User: The target is a MarR family winged helix-turn-helix transcriptional regulator from Nocardia: MPLTETQVKVLAALAGLLPTEALTVQQLSSRTGFAASTVRAILGSHSYDGFASGSRRRPVVWRITARGRSLLCAPGYRDFLPYQVTTTNGAKR
The starting antibody Fv is: VH: QVQLVQSGAEVKKPGSSVKVSCKASGGIFRFLQVHWVRQAPGQGLEYLGYIATYFGNANYNEKFKGRVTITADKSTSTAYMELSSLRSEDTAVYYCARMDDYEYYYYTDYWGQGTMVTVSS VL: DVVMTQSPLSLPVTLGQPASISCRSSQSLLDDDGFYDLYWFQQRPGQSPRRLIYKVSNRASGVPDRFSGSGSGTDFTLKISRVEAEDVGVYYCMQAIQNLHTFGQGTKLEIK

Computed backbone of the complex, before any changes:
Amino acid sequence: MPLTETQVKVLAALAGLLPTEALTVQQLSSRTGFAASTVRAILGSHSYDGFASGSRRRPVVWRITARGRSLLCAPGYRDFLPYQVTTTNGAKR
Amino acid sequence: QVQLVQSGAEVKKPGSSVKVSCKASGGIFRFLQVHWVRQAPGQGLEYLGYIATYFGNANYNEKFKGRVTITADKSTSTAYMELSSLRSEDTAVYYCARMDDYEYYYYTDYWGQGTMVTVSS
Amino acid sequence: DVVMTQSPLSLPVTLGQPASISCRSSQSLLDDDGFYDLYWFQQRPGQSPRRLIYKVSNRASGVPDRFSGSGSGTDFTLKISRVEAEDVGVYYCMQAIQNLHTFGQGTKLEIK
Repeated sequence: MPLTETQVKVLAALAGLLPTEALTVQQLSSRTGFAASTVRAILGSHSYDGFASGSRRRPVVWRITARGRSLLCAPGYRDFLPYQVTTTNGAKR
Repeated sequence: QVQLVQSGAEVKKPGSSVKVSCKASGGIFRFLQVHWVRQAPGQGLEYLGYIATYFGNANYNEKFKGRVTITADKSTSTAYMELSSLRSEDTAVYYCARMDDYEYYYYTDYWGQGTMVTVSS
Repeated sequence: DVVMTQSPLSLPVTLGQPASISCRSSQSLLDDDGFYDLYWFQQRPGQSPRRLIYKVSNRASGVPDRFSGSGSGTDFTLKISRVEAEDVGVYYCMQAIQNLHTFGQGTKLEIK
């Protein structure tokens, strides 16, 4: 079942985080430029499908799951990855 | 420490266009949201629009839709604001700004120095 | 569209006396994360604006503790406990509940 472009972009924004980072809905709204209500709805859908996980404590912070990362590696979704996934700073793509 | 440096002052004729640049340094440009605000002489701040540079999503104040375009070039860490069909009431100082830095718990804003755009016949 | 309304628009104060600026929004500024997205900016003569207060009551880096913010819902206040000469300028509230921000009209603070 294919994701919409907006759904992929929200998930990809989470994939670009460092392992110690997580973002709130408002921070994702700011980073992606999508309305916070849209981001919240998309995160709920990704959580249900197992692609993203929200914290239990407030403020709720979101992370991508291993399943979500695997999805983004599929053909058609890789182009949404936010920066280099295989190289260091000096070899950006 | 993020720094925003804008292009120099411009004098334009009515009906023409202006493109103001805003170069970011000292931060991760890809994660910035760049906002554009103007101030006519003796007037208050007026919000134009923003770009979320991560995917290049831009949105504009309805007052300026159709005349304003906001873009970003990740390779040069530079955002641009272009205003077309200039009129005398567009004479203002144009600012770029980053006003939200919660993603790293940096609670500072960063404003460019401003670019004076004068529209006169 | 969220309309931001400030009062007063002109605020003459005596050095060392308190000052208070009111800001009202046309709708609640409570975001999905449970914060009020209300910001205060200061613009000194001839300078770019700078943030004083973020999320209602949090002072930005380098802002003296004589500045304080309060409020909730649609009603917000900026206070200066003792006005100093360097505080001259225009003060703006701004909503950031939407990515498309809006400013209040500004309050010009002057020394009597």
Where do they meet?

Advisor: Numbering each chain sequentially, VH covers the target's helical S30, R31 and T32 and the following G33, and reaches K9, A13 and P82. VL lies against target T24 to Q26 and S29. All structures and binding outcomes here come from computation, not experiment.

User: What is the expected affinity change for R to I at position 30 of VH?

Advisor: A predicted decrease. In CDR-H1, R30 hydrogen-bonds to the backbone of target P82 and rests against P82 and Y83. An isoleucine side chain cannot make that bond, a possible cause, though its placement is uncertain.

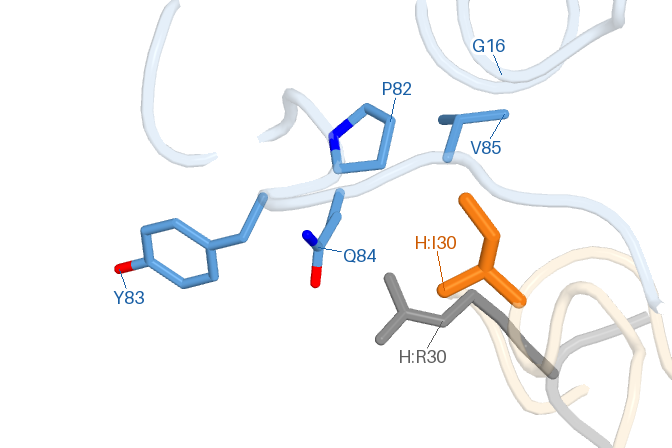
VH R to I at position 30 near target P82 and Y83, with the old side chain gray, the new one orange and target residues blue. Throughout, dashed lines are the polar contacts of just the one model drawn; only those that persist from model to model count as bonds in the text.

User: Would Y to W at position 50 of VH help or hurt the interaction?

Advisor: Neither, really, by prediction. In CDR-H2, Y50 hydrogen-bonds to the backbone of target G33, whereas tryptophan lies against S30 and G33. VH N59 picks up a bond to that backbone, which may compensate. Y50 stays.

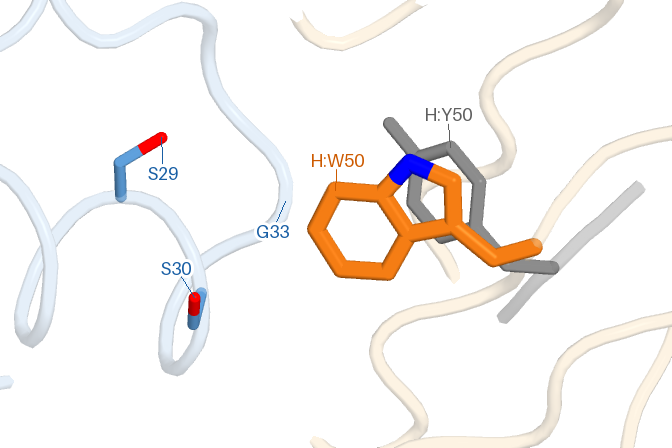
VH Y to W at position 50, with target S30 and G33.

User: Y to H at position 104 of VH: good idea or bad idea for binding?

Advisor: Neither; modelled binding holds steady. This CDR-H3 tyrosine only grazes target E21 and R31, and histidine is just as marginal beside A22, L23 and Q27. Y104 remains.

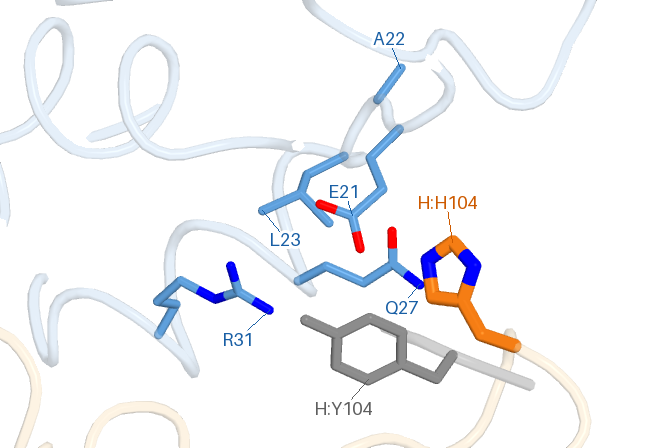
VH Y to H at position 104, with target E21, Q27 and R31.

User: Is R to F at position 30 of VH an upgrade or a downgrade?

Advisor: A predicted downgrade. The mutant cannot be placed reliably, but phenylalanine, like isoleucine, lacks a side-chain donor to replace arginine's bond to target P82.

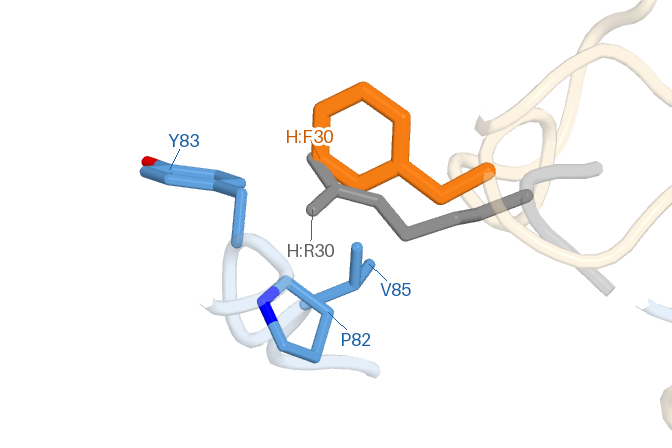
VH R to F at position 30, with target P82 and Y83.

User: With Y to I at position 54 of VH, would the complex be more or less stable?

Advisor: More stable, as computed, and this mutant becomes the working design. In CDR-H2, isoleucine keeps tyrosine's contacts with target A13, R31 and P82 but drops its hydrogen bond to the A12 backbone, while VH F55 leaves target T32. A smaller hydrophobic group may simply fit better against alanine and proline.

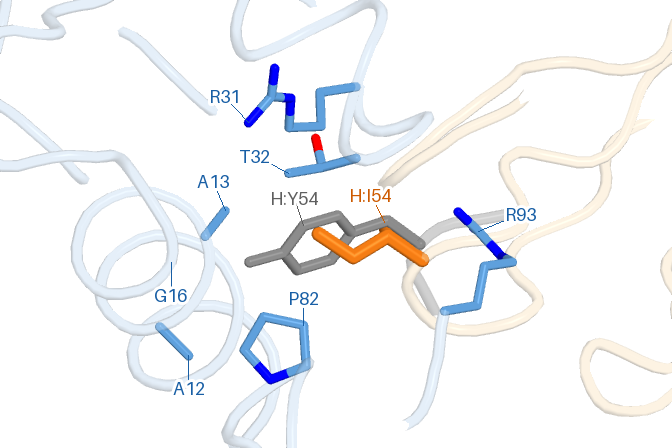
VH Y to I at position 54, with target A12, A13, R31 and P82.

User: What affinity change is expected for R to S at position 30 of VH?

Advisor: None to speak of is predicted. In the working design, R30 only leans on target Y83, which serine just brushes. With the P82 bond already absent, there may be little to lose. R30 stays.

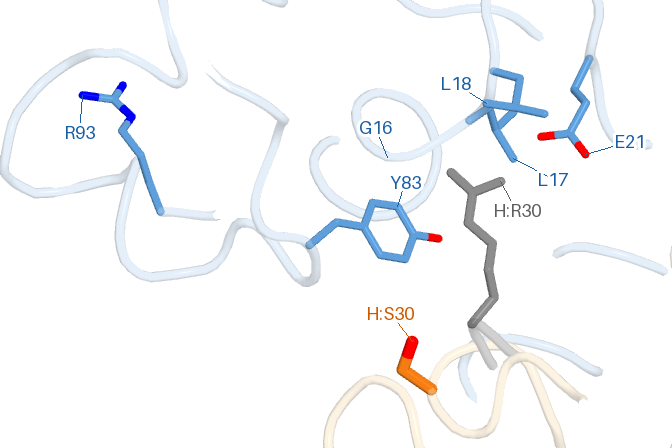
VH R to S at position 30, with target L18, E21 and Y83.

User: Would A to Q at position 52 of VH help or hurt?

Advisor: Hurt, and the predicted loss is large. In CDR-H2, alanine's methyl sits against target T32. Glutamine probably needs more room than is available, though no dependable structure confirms this.

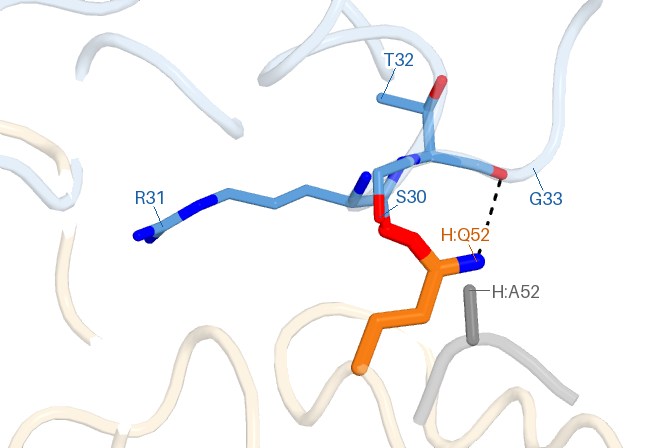
VH A to Q at position 52, with target R31, T32 and G33.

User: R to K at position 30 of VH: good idea or bad?

Advisor: Neither, really; computed binding is about level. Lysine keeps the positive charge, and its fainter contact with target Y83 seems to cost little, as with serine. R30 is retained.

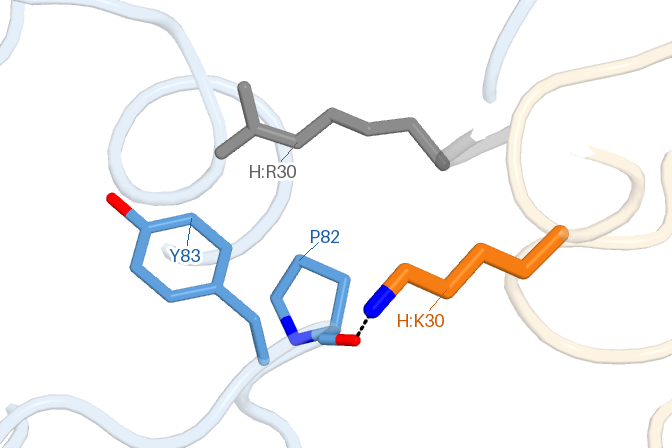
VH R to K at position 30, with target P82 and Y83 and the old binder overlaid on the new pose.

User: Is Y to W at position 102 of VH an upgrade or a downgrade?

Advisor: A sideways move in the predictions. The CDR-H3 tyrosine lies against target L23, while tryptophan meets Q27 and R31, apparently an even trade. Y102 stays.

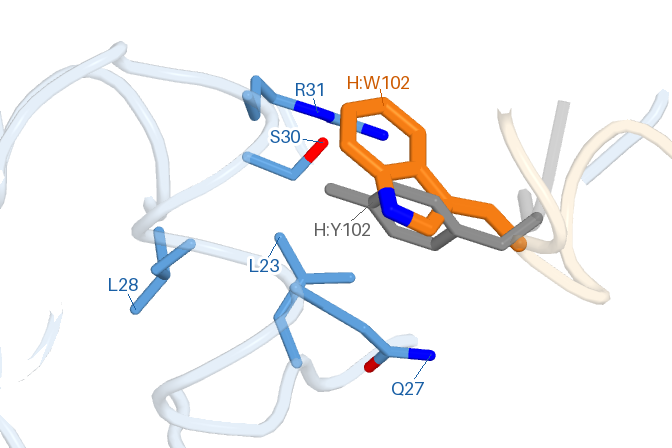
VH Y to W at position 102, with target L23, Q27 and R31.

User: Would I to T at position 28 of VH make the complex more or less stable?

Advisor: More stable in the model, so it joins the working design. Neither residue at this CDR-H1 position contacts the target consistently. Nearby, VH R30 settles against target L18 and near the like-charged R31, while VH Y50, I54 and N57 each lose a contact. These changes do not clearly explain the gain.

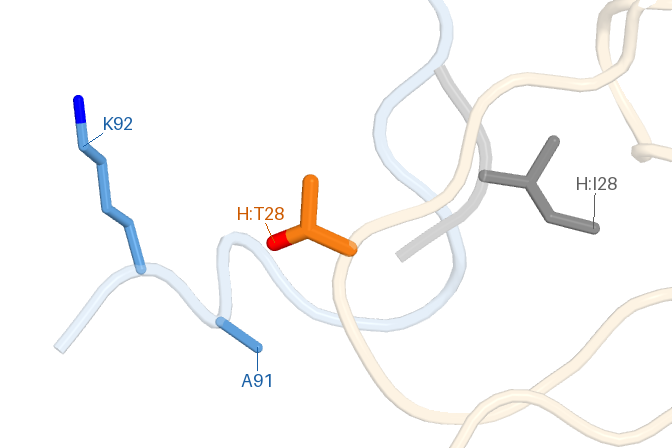
VH I to T at position 28, with target A91 and K92 and the old binder overlaid on the new pose.

User: What is the expected affinity change for A to S at position 52 of VH?

Advisor: A computed decrease. Serine trades alanine's contact with target T32 for contact with R31 and a hydrogen bond to its backbone. The binder shifts, and despite some new contacts, VH N57 and VL D33 lose their bonds to target T32 and T24, respectively. Together with glutamine, this suggests little tolerance for added size or polarity.

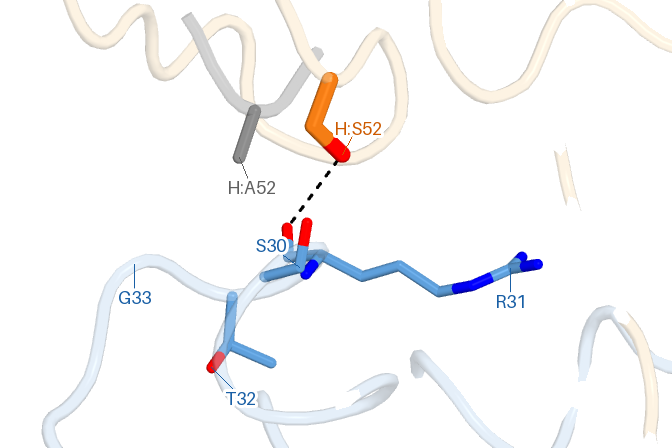
VH A to S at position 52, with target R31 and T32.

User: Would Q to G at position 33 of VH help or hurt?

Advisor: Neither, the model suggests. In CDR-H1, Q33 rests on target S30 and R31, whereas glycine makes no lasting contact, so that packing appears dispensable. The working design keeps Q33.

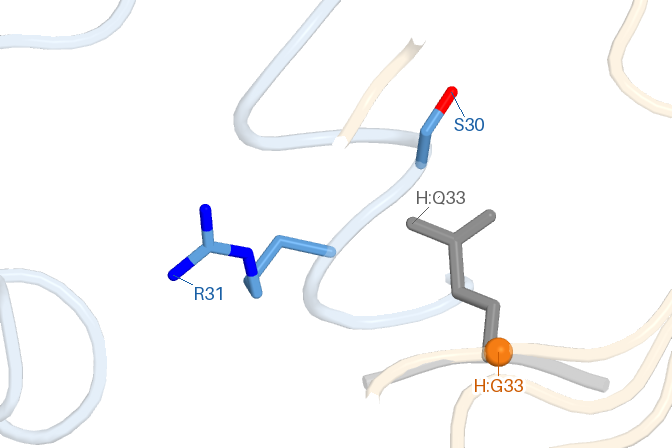
VH Q to G at position 33, with target S30 and R31.

User: R to E at position 30 of VH: good idea or bad?

Advisor: Bad idea; predicted binding drops. R30 now touches target L18 and forms a salt bridge with E21, although it lies near R31. Glutamate gives these up and contacts target Q84. Losing the bridge, and perhaps being repelled by E21, plausibly outweighs contacts regained elsewhere.

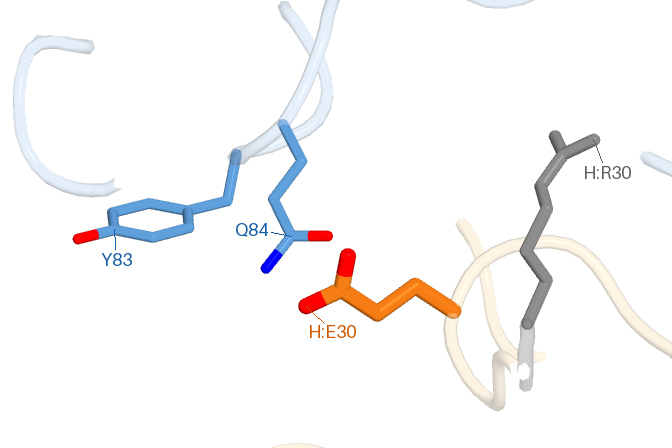
VH R to E at position 30, with target Y83 and Q84 and the old binder overlaid on the new pose.

User: Is D to G at position 101 of VH an upgrade or a downgrade?

Advisor: A downgrade, as modelled. D101 only skims target Q27, and glycine has no consistent contact. Yet the binder shifts: CDR-H2 gains contacts, but VH R30 loses target L18 and E21, and VH Y102 also leaves E21. Aspartate may maintain a CDR-H3 shape that flexible glycine cannot.

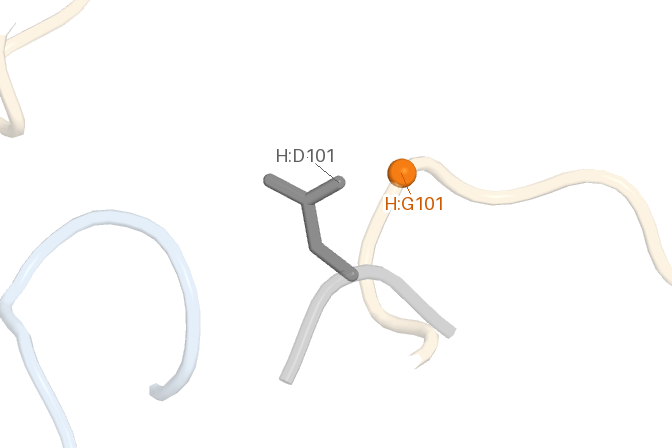
VH D to G at position 101, with no target residue close enough to draw.

User: With N to S at position 57 of VH, would the complex be more or less stable?

Advisor: Less stable, by prediction. In CDR-H2, N57 hydrogen-bonds to the backbone of target T32. Serine hardly reaches that residue and is probably too short to keep the bond.

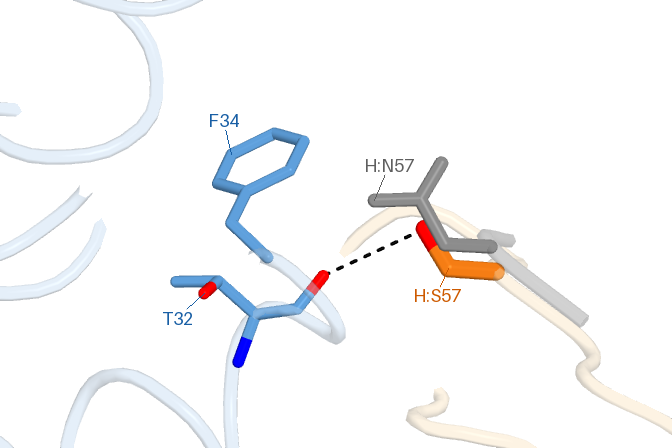
VH N to S at position 57, with target T32 and F34.

User: What affinity change is expected for Q to N at position 98 of VL?

Advisor: A predicted increase, and the mutation is carried forward. In CDR-L3, glutamine has no persistent target contact, and the shorter asparagine only brushes target Q26, too little to explain the gain.

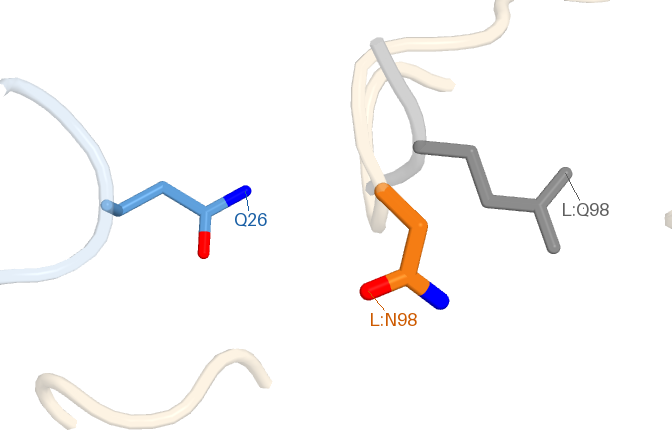
VL Q to N at position 98, with target Q26.

User: Which design ranks best overall?

Advisor: The one combining I to T at position 28 and Y to I at position 54 of VH with Q to N at position 98 of VL. It is predicted to bind far better than the start, with a confidently modelled interface.

Its sequence is: VH: QVQLVQSGAEVKKPGSSVKVSCKASGGTFRFLQVHWVRQAPGQGLEYLGYIATIFGNANYNEKFKGRVTITADKSTSTAYMELSSLRSEDTAVYYCARMDDYEYYYYTDYWGQGTMVTVSS VL: DVVMTQSPLSLPVTLGQPASISCRSSQSLLDDDGFYDLYWFQQRPGQSPRRLIYKVSNRASGVPDRFSGSGSGTDFTLKISRVEAEDVGVYYCMQAINNLHTFGQGTKLEIK

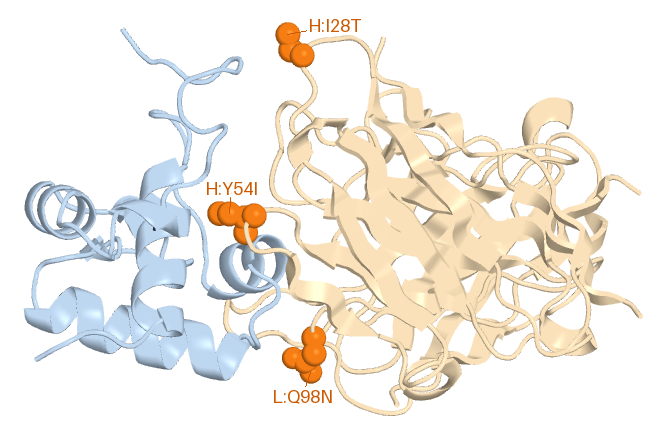
The final complex, with the target pale blue, the binder pale orange and side chains that differ from the start as orange spheres.

User: What does this target want from a binder?

Advisor: The predictions favor a close-fitting CDR-H2: a compact hydrophobic isoleucine at VH 54 against target A13 and P82, a small alanine at VH 52 against target T32, and an asparagine at VH 57 reaching that residue's backbone. They also favor arginine at VH 30, paired with target E21, along with VH T28, VH D101 and VL N98, whose effects seem indirect.

Either tyrosine or tryptophan serves at VH 50 and 102. In the final model, VL D32 forms a salt bridge with target R40, while VL D33 and N99 hydrogen-bond to target T24 and S29, respectively, though no mutant tests these.

The predictions argue against glutamine or serine at VH 52, serine at VH 57, glycine at VH 101, and hydrophobic or acidic replacements at VH 30, although that position's contacts depend on the surrounding design.